Replacements in a nanobody against a bacterial VOC domain-containing protein

The target is a bacterial VOC domain-containing protein: MIHHVQIACPEGAEDRMRAFYTGVLGWHELPKPPLLAARGGCWFAVPGGGELHVGVESDFRAARKAHPAFVVDIDAVGSALIQAGSPVRWADPAEIPGRGRFHTDDPVGNRLEFLEAER

The starting nanobody, numbered sequentially along its chain, is: QVQLQESGGGLVQPGGSLRLSCAASGFTIDLSRMSWVRQAPGEGREWVSSIRPYDGFKYYADSVKGRFTIARDNVKNTLYLLMDSLKSDDTAVYYCAKKKASLTRPNTPDYWGQGTQVTVSS

The predicted pose of the binder on its target:
């Protein structure tokens, strides 16, 4: 199992990340240990288990291809993203039969993938 | 309160057609994932078809592709399954199901109707 995934954001973007991961996606923010909290960033509990860690990165540049993927209720998450004005780019269903999935971008351009549980 | 009521089942000859209906109340049908699931005697439930909320993308099990069509009517708040070229293997109780949405739980139970019997025999 994976304990967490680390992604990055520019300095000062933490509140935009909170608005997205907690405000739109409903993920609970986790407290950071005091020494790590001084570095900025924010941590979130991923539904179903694991954590997403957002770290501040100078000269931040979103990766073009690398991204985490999360198992979710894709209809609920997709609806929340659409209502918030975020993209929902559905993948061709033939690519992974039996699993609906889509990609989106977080507020700073990190690519994310969401897919439904295997049937 | 969510309620689903199936109708339209019956006895039909092989090669025949049926149209199942699922009247929905307590929610707006086009905002939920809706599915047809069937259960033959002595077997587990088998997913048949789903329609995605919002854009209405349609999914089918391989066993029914090209023969069955899922559709919804947002004015009547009703889900349909048009079944053509029916075979004896299609004999089952057919259930309408609504995905119980959860932003933070990927595997919530569906809401189910009571089912309608489809029997295909010569």
């Amino acid at each position: 199992m994976i304990h967490h995934v680390q992604i990055a954001c520019p300095e000062g973007a933490e509140d935009r990340m909170r608005a997205f991961y907690t405000g739109v996606l409903g993920w609970h923010e986790l407290p950071k240990p005091p020494l790590l909290a001084a570095r900025g960033g924010c941590w979130f509990a991923v539904p179903g288990g694991g954590e997403l860690h957002v770290g501040v990165e100078s000269d931040f540049r979103a990766a073009r291809k690398a991204h985490p993927a999360f198992v979710v209720d894709i209809d609920a998450v997709g609806s929340a993203l659409i209502q918030a004005g975020s993209p929902v780019r559905w993948a061709d269903p033939a690519e992974i039969p039996g699993r609906g999935r889509f990609h989106t971008d977080d507020p700073v351009g990190n690519r994310l993938e969401f897919l439904e549980a295997e049937r | 309160q969510v309620q689903l009521q199936e109708s339209g089942g019956g006895l039909v000859q092989p090669g025949g057609s049926l149209r199942l209906s699922c009247a929905a109340s307590g929610f707006t049908i086009d905002l939920s994932r809706m599915s047809w699931v069937r259960q033959a005697p002595g077997e587990g439930r088998e997913w048949v078809s789903s329609i995605r909320p919002y854009d209405g993308f349609k999914y089918y099990a391989d066993s029914v592709k090209g023969r069955f069509t899922i559709a919804r009517d947002n004015v009547k708040n009703t889900l349909y399954l048009l079944m053509d070229s029916l075979k004896s293997d299609d004999t089952a109780v057919y259930y309408c199901a609504k995905k119980k949405a959860s932003l933070t739980r990927p595997n919530t139970p569906d809401y189910w109707g009571q089912g309608t019997q489809v029997t295909v025999s010569s």

All structures and binding changes here come from computational prediction, and none is measured in a laboratory.

Round 1. What do S102N and P106M, both in the binder's CDR3, do together?

Prediction: The variant ranks about level with the starting design, which remains the running best. The start has no reliable pose to compare against. In the variant, N102 makes a backbone hydrogen bond to target D73 and M106 rests on target V71 and V72, without evident benefit.

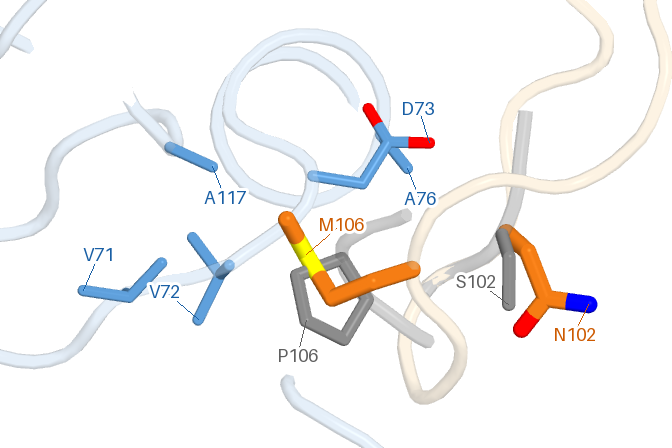
P106M and S102N near target V71, V72 and D73, with old side chains gray, new ones orange and target residues blue. These views use one predicted model apiece and draw its polar contacts as dashes; a bond that most other predictions lack is treated as absent in the text.

Round 2. How does R52Y in CDR2 fare?

Prediction: It ranks lower and is dropped. An aromatic ring replaces a positive charge, but neither design is placed reliably, so contacts cannot explain the decline.

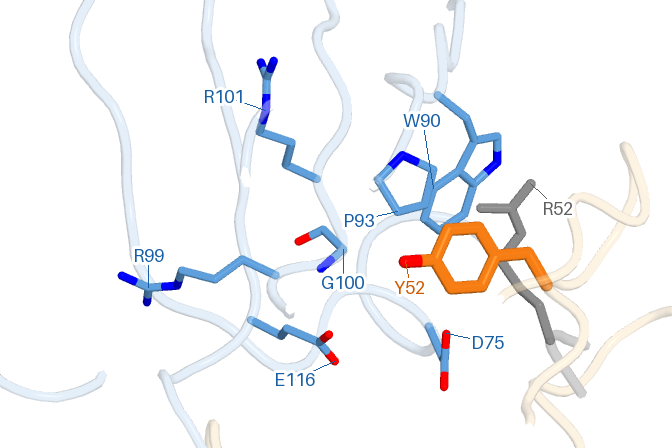
R52Y with target D75, W90 and E116.

Round 3. What about F57Y, which adds a hydroxyl to a CDR2 ring?

Prediction: Predicted affinity holds about steady, and the replacement is not kept. The pose is uncertain with either ring.

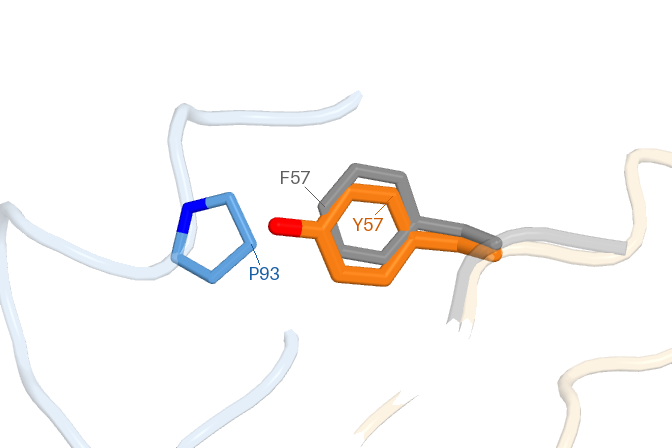
F57Y beside target P93.

Round 4. What comes of enlarging a CDR2 ring with Y59W?

Prediction: The rank is essentially unchanged, so tyrosine stays. The new tryptophan only grazes target E116, perhaps too lightly to matter.

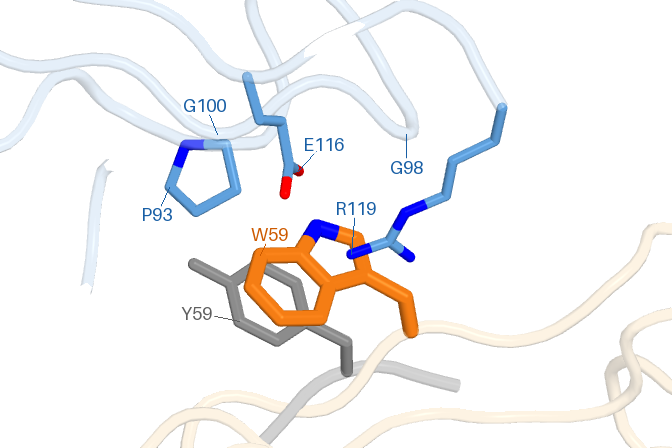
Y59W with target P93, G98 and E116.

Round 5. How does the binder respond to R52L?

Prediction: Predicted affinity falls, and arginine stays. There is no dependable pose to interpret, though losses with both leucine and tyrosine suggest that arginine's charge or reach is useful.

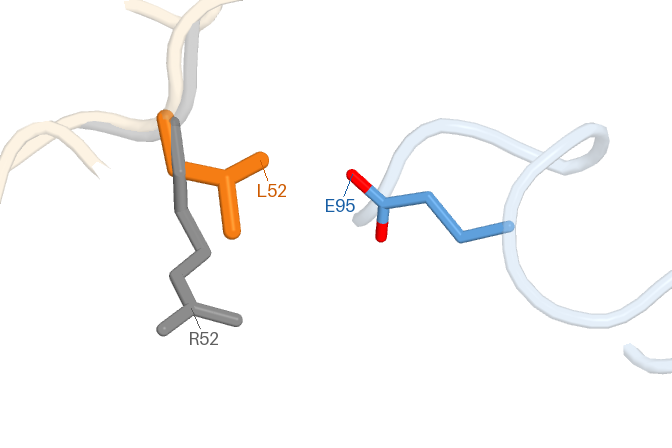
R52L near target E95, with the old binder laid onto the new pose.

Round 6. What if Y59S removes the binder's ring at position 59?

Prediction: The variant ranks about the same and is set aside. Its placement stays unresolved, and at this stage neither a larger nor a smaller side chain makes much difference here.

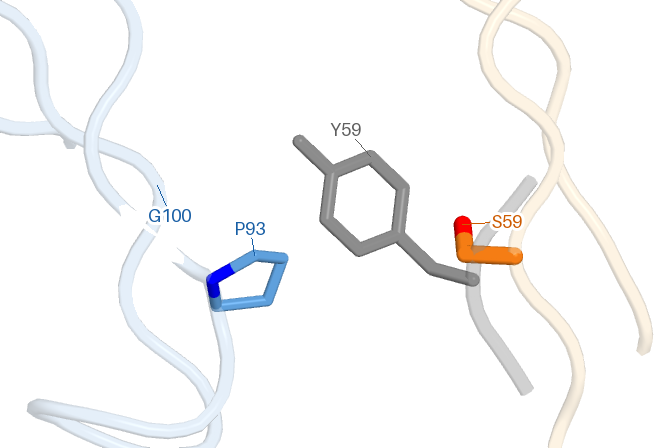
Y59S with target P93 and G100.

Round 7. What does D55N in CDR2 do?

Prediction: Predicted affinity rises sharply, making this the running best. The binder now adopts a defined pose, in which N55 brushes target W90. So light a contact hardly explains the gain. Asparagine keeps roughly aspartate's shape without its negative charge, which may ease the approach to a target surface carrying D73, D75 and E116.

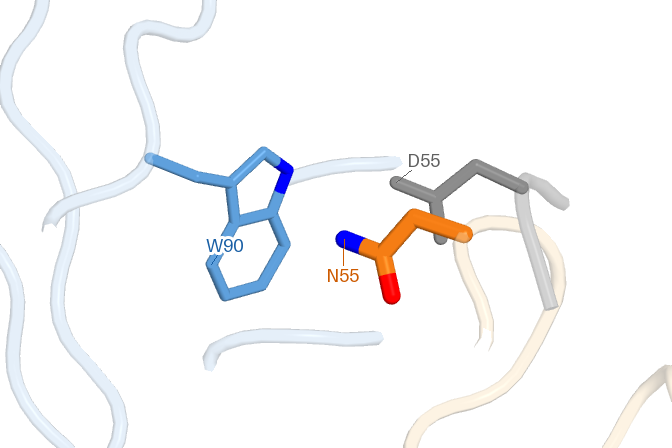
D55N beside target W90.

Round 8. With N55 carried forward, what follows from K99Y in CDR3?

Prediction: The design ranks lower, so lysine is retained. K99 lightly touches target D73, whereas tyrosine finds no lasting partner. Nearby contacts shift too: binder N107 gains a hydrogen bond to target D73, while binder P106 leaves target V72. A positive side chain probably suits this acidic patch better.

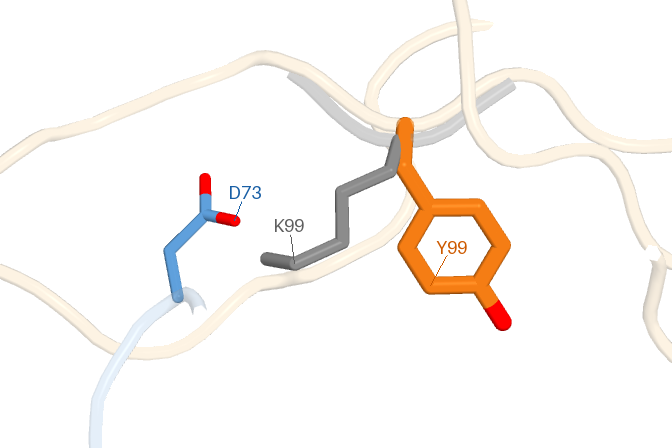
K99Y beside target D73.

Round 9. How do Y54M and F57Y in CDR2 combine with S102H in CDR3?

Prediction: This design ranks higher and becomes the running best with all three. Where Y54 has no stable contact, the flexible M54 lies against target G78, S79 and W90. Binder position 57 still meets target W90 and P93, and position 102 keeps its backbone hydrogen bond to target D73. Binder T104 also picks up target P47. Methionine's fit is a plausible cause, but no replacement is isolated.

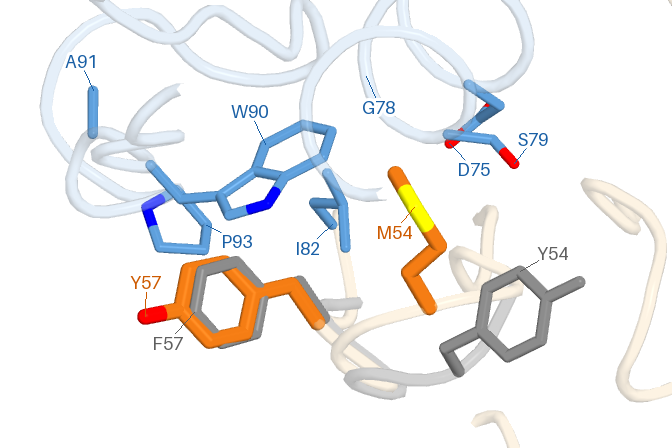
F57Y and Y54M with target G78, S79, W90 and P93.

Round 10. What is the effect of R33S in CDR1?

Prediction: Predicted affinity falls steeply, and the variant is discarded. R33 forms a salt bridge with target E116, and with serine the binder has no settled pose. A short, neutral side chain presumably cannot stand in for that charge pairing.

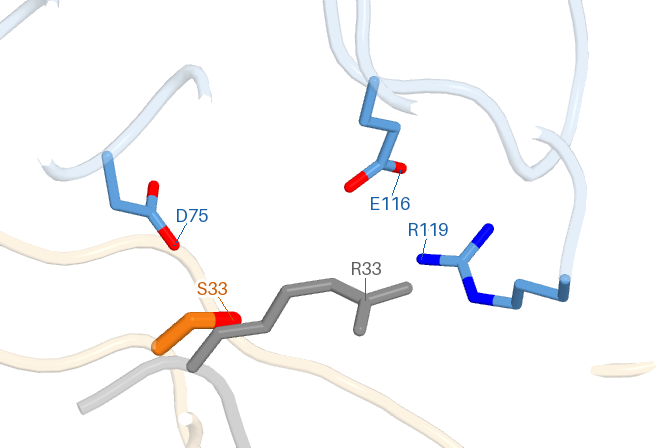
R33S with target D75, E116 and R119.

Round 11. What happens when the binder's reversions M54Y and H102S accompany N107I in CDR3?

Prediction: The combination ranks lower and is not adopted. Y54 gives up methionine's contacts with target G78, S79 and W90, while S102 preserves the backbone bond to target D73. I107 sits more closely on target A117 than asparagine does. The result fits a preference for M54, although the other replacements could contribute.

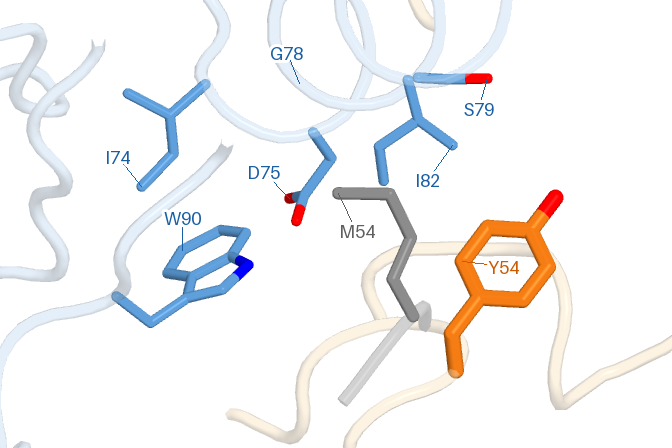
M54Y with target G78, S79 and W90.

Round 12. How does R33S in CDR1 fare alongside T104M in CDR3?

Prediction: The pair ranks far lower, leaving the running best unchanged. M104 keeps threonine's contacts with target G26 and P47 and adds W27. S33 hydrogen-bonds to target D75, but the salt bridge to target E116 is gone, and binder R52 comes near the like-charged target R119. Given round 10, losing R33 is the likely main cost.

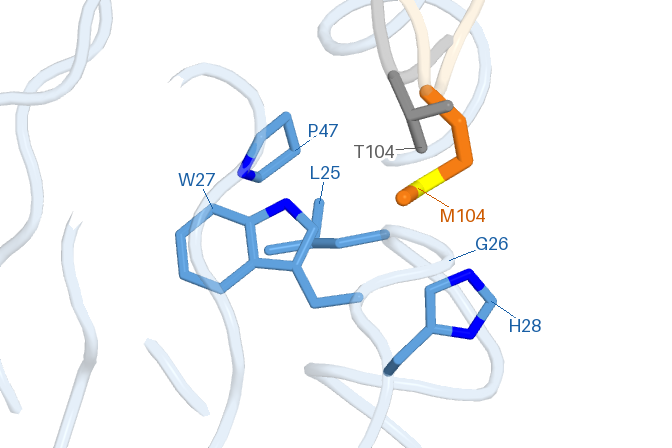
T104M with target G26, W27 and P47.

Round 13. What do P53L in CDR2 and T108P in CDR3 bring?

Prediction: Predicted affinity rises, and both enter the running best. L53 loses proline's contact with target D75, while P108 rests on target D73, where threonine has no regular partner. Binder S32 now meets target D75, binder R33 gains a backbone hydrogen bond to it, and binder P106 trades target V72 for P47. Proline restricts backbone shape, so removing one and adding another may reseat the loops, though their separate shares are unknown.

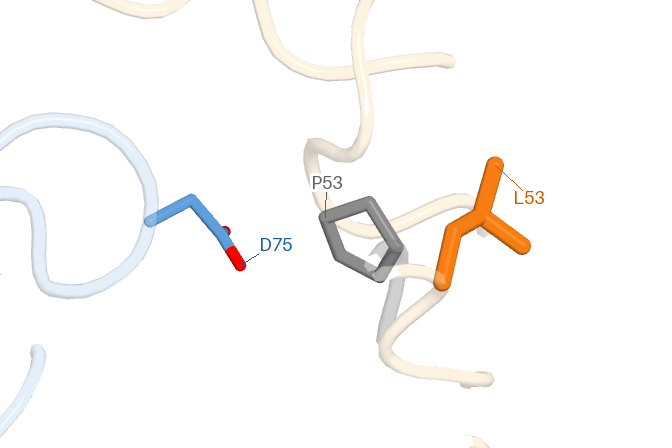
P53L beside target D75.

Round 14. On this design, what results from R33S in CDR1 with A101N in CDR3?

Prediction: Predicted affinity falls a long way, and neither is kept. Beforehand, R33 bonds to target D75 and E116, and A101 just reaches target D73 and A76. The variant cannot be placed with confidence, which leaves asparagine's own effect unclear.

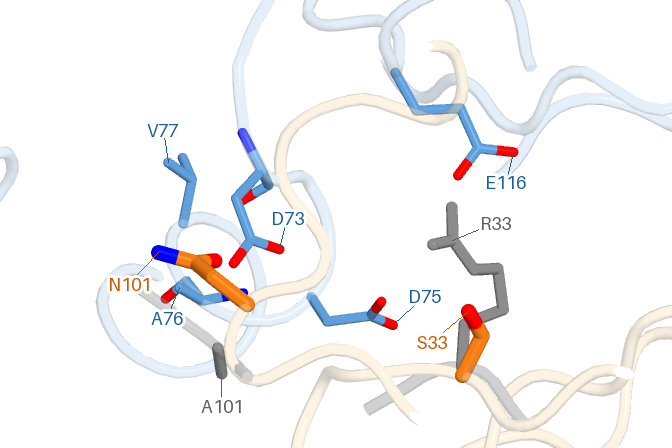
R33S and A101N near target D73, D75, A76 and E116, with the variant laid onto the earlier design's pose.

Round 15. And what does the binder's R33S do alone on the same running best?

Prediction: It ranks far lower and is rejected. The defined pose disappears, along with the salt bridge to target E116 and the backbone bond to target D75. This replacement is thus enough for a large loss without A101N.

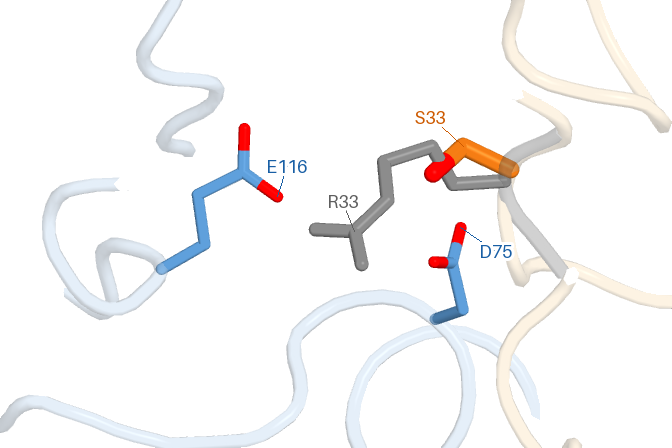
R33S near target D75 and E116, with the variant laid onto the earlier design's pose.

Round 16. Where do S32E in CDR1 and P106F and P108N in CDR3 leave the design?

Prediction: It ranks far below the running best, which stands. E32 loses serine's contact with target D75, and N108 loses proline's with target D73. F106 stays on target G48 and V71 but exchanges P47 for V72. Binder R33 also loses its backbone bond to target D75, and binder N107 leaves target A117. Repulsion between glutamate and the acidic patch, or a looser CDR3 without its prolines, could be responsible.

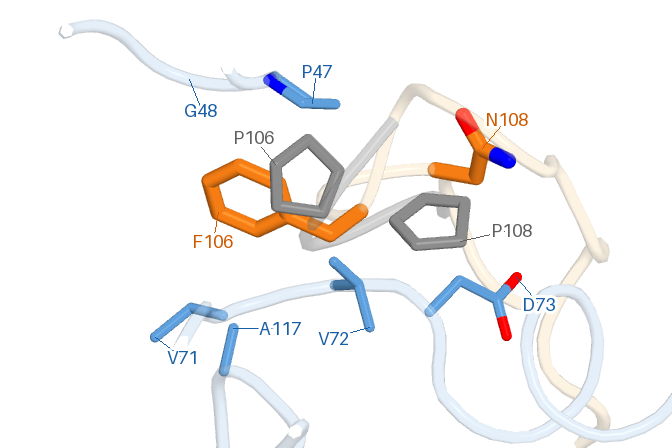
P106F and P108N with target G48, V71, V72 and D73.

Round 17. What about L31T in CDR1, Y57E in CDR2 and P108N in CDR3?

Prediction: There is a large fall in predicted affinity, and none is carried forward. T31 loses a faint contact with target D75, and N108 again misses target D73. Y57 lies against target W90 and P93, whereas E57 only skims P93. Binder S32 and R33 let go of target D75, and binder W47 of target G98. Glutamate seems a poor match for those target rings, but P108N appears in both this loss and the previous one, so the cause stays open.

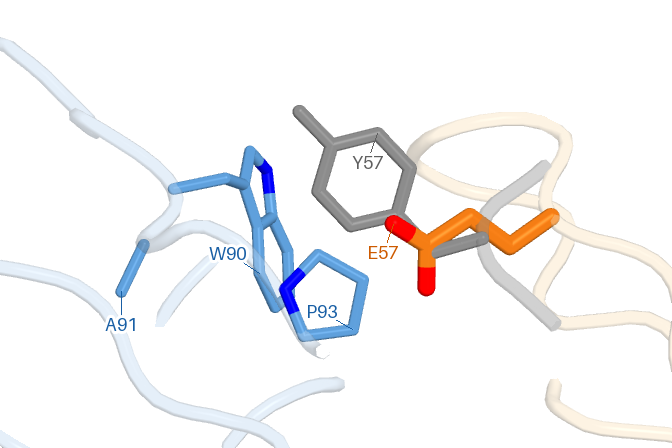
Y57E with target W90, A91 and P93.

Round 18. What follows from L31R in CDR1 with T104E in CDR3?

Prediction: The variant ranks much lower and is dropped. In the running best, L31 grazes target D75 and T104 nestles against target G26 and P47, but the variant has no trustworthy pose. Placing glutamate against that uncharged patch may be costly, though L31R could also contribute.

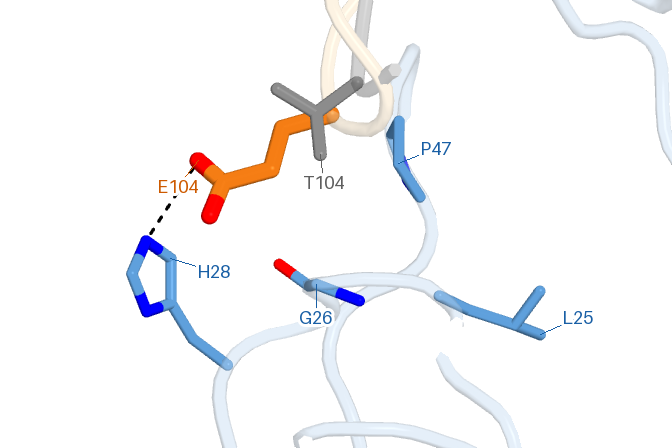
T104E with target L25, G26 and P47.

The best design overall comes from round 13 and ranks far higher than the start, with a confidently predicted interface. It carries P53L, Y54M, D55N, F57Y, S102H and T108P: QVQLQESGGGLVQPGGSLRLSCAASGFTIDLSRMSWVRQAPGEGREWVSSIRLMNGYKYYADSVKGRFTIARDNVKNTLYLLMDSLKSDDTAVYYCAKKKAHLTRPNPPDYWGQGTQVTVSS

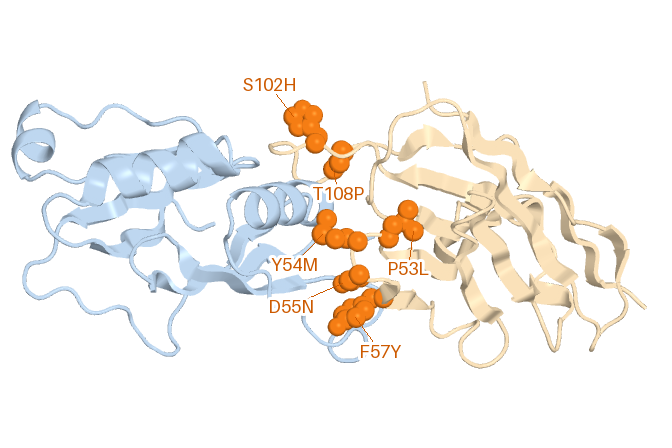
The whole final complex, with the target pale blue, the binder pale orange and side chains that differ from the start as orange spheres.

Against this target, the predictions favor long, positive side chains facing its acidic D73, D75 and E116. Binder R33 forms a salt bridge with target E116, binder R52 with target D75 and E116, and binder K99 with target D73 and D75. Every replacement tried at these positions lowers predicted affinity, most severely at R33. Neutral asparagine in place of aspartate at binder position 55 gives the largest predicted gain.

Around that charged center, the predictions favor close-fitting, uncharged residues. Binder M54 covers target G78, S79 and W90, and the aromatic binder Y57 lies on target W90 and P93. In CDR3, L103 meets target L25 and V77, T104 meets target G26 and P47, P106 meets target P47, G48 and V71, and P108 meets target D73. Binder position 102 makes its backbone bond to target D73 with serine, asparagine or histidine. These preferences are less certain, since they rest on modelled contacts and grouped replacements.

The predictions argue against removing the binder's R33, R52 or K99, or restoring D55. More tentatively, they disfavor glutamate at binder positions 32, 57 and 104 and the loss of P108, each seen only in combinations that rank far lower.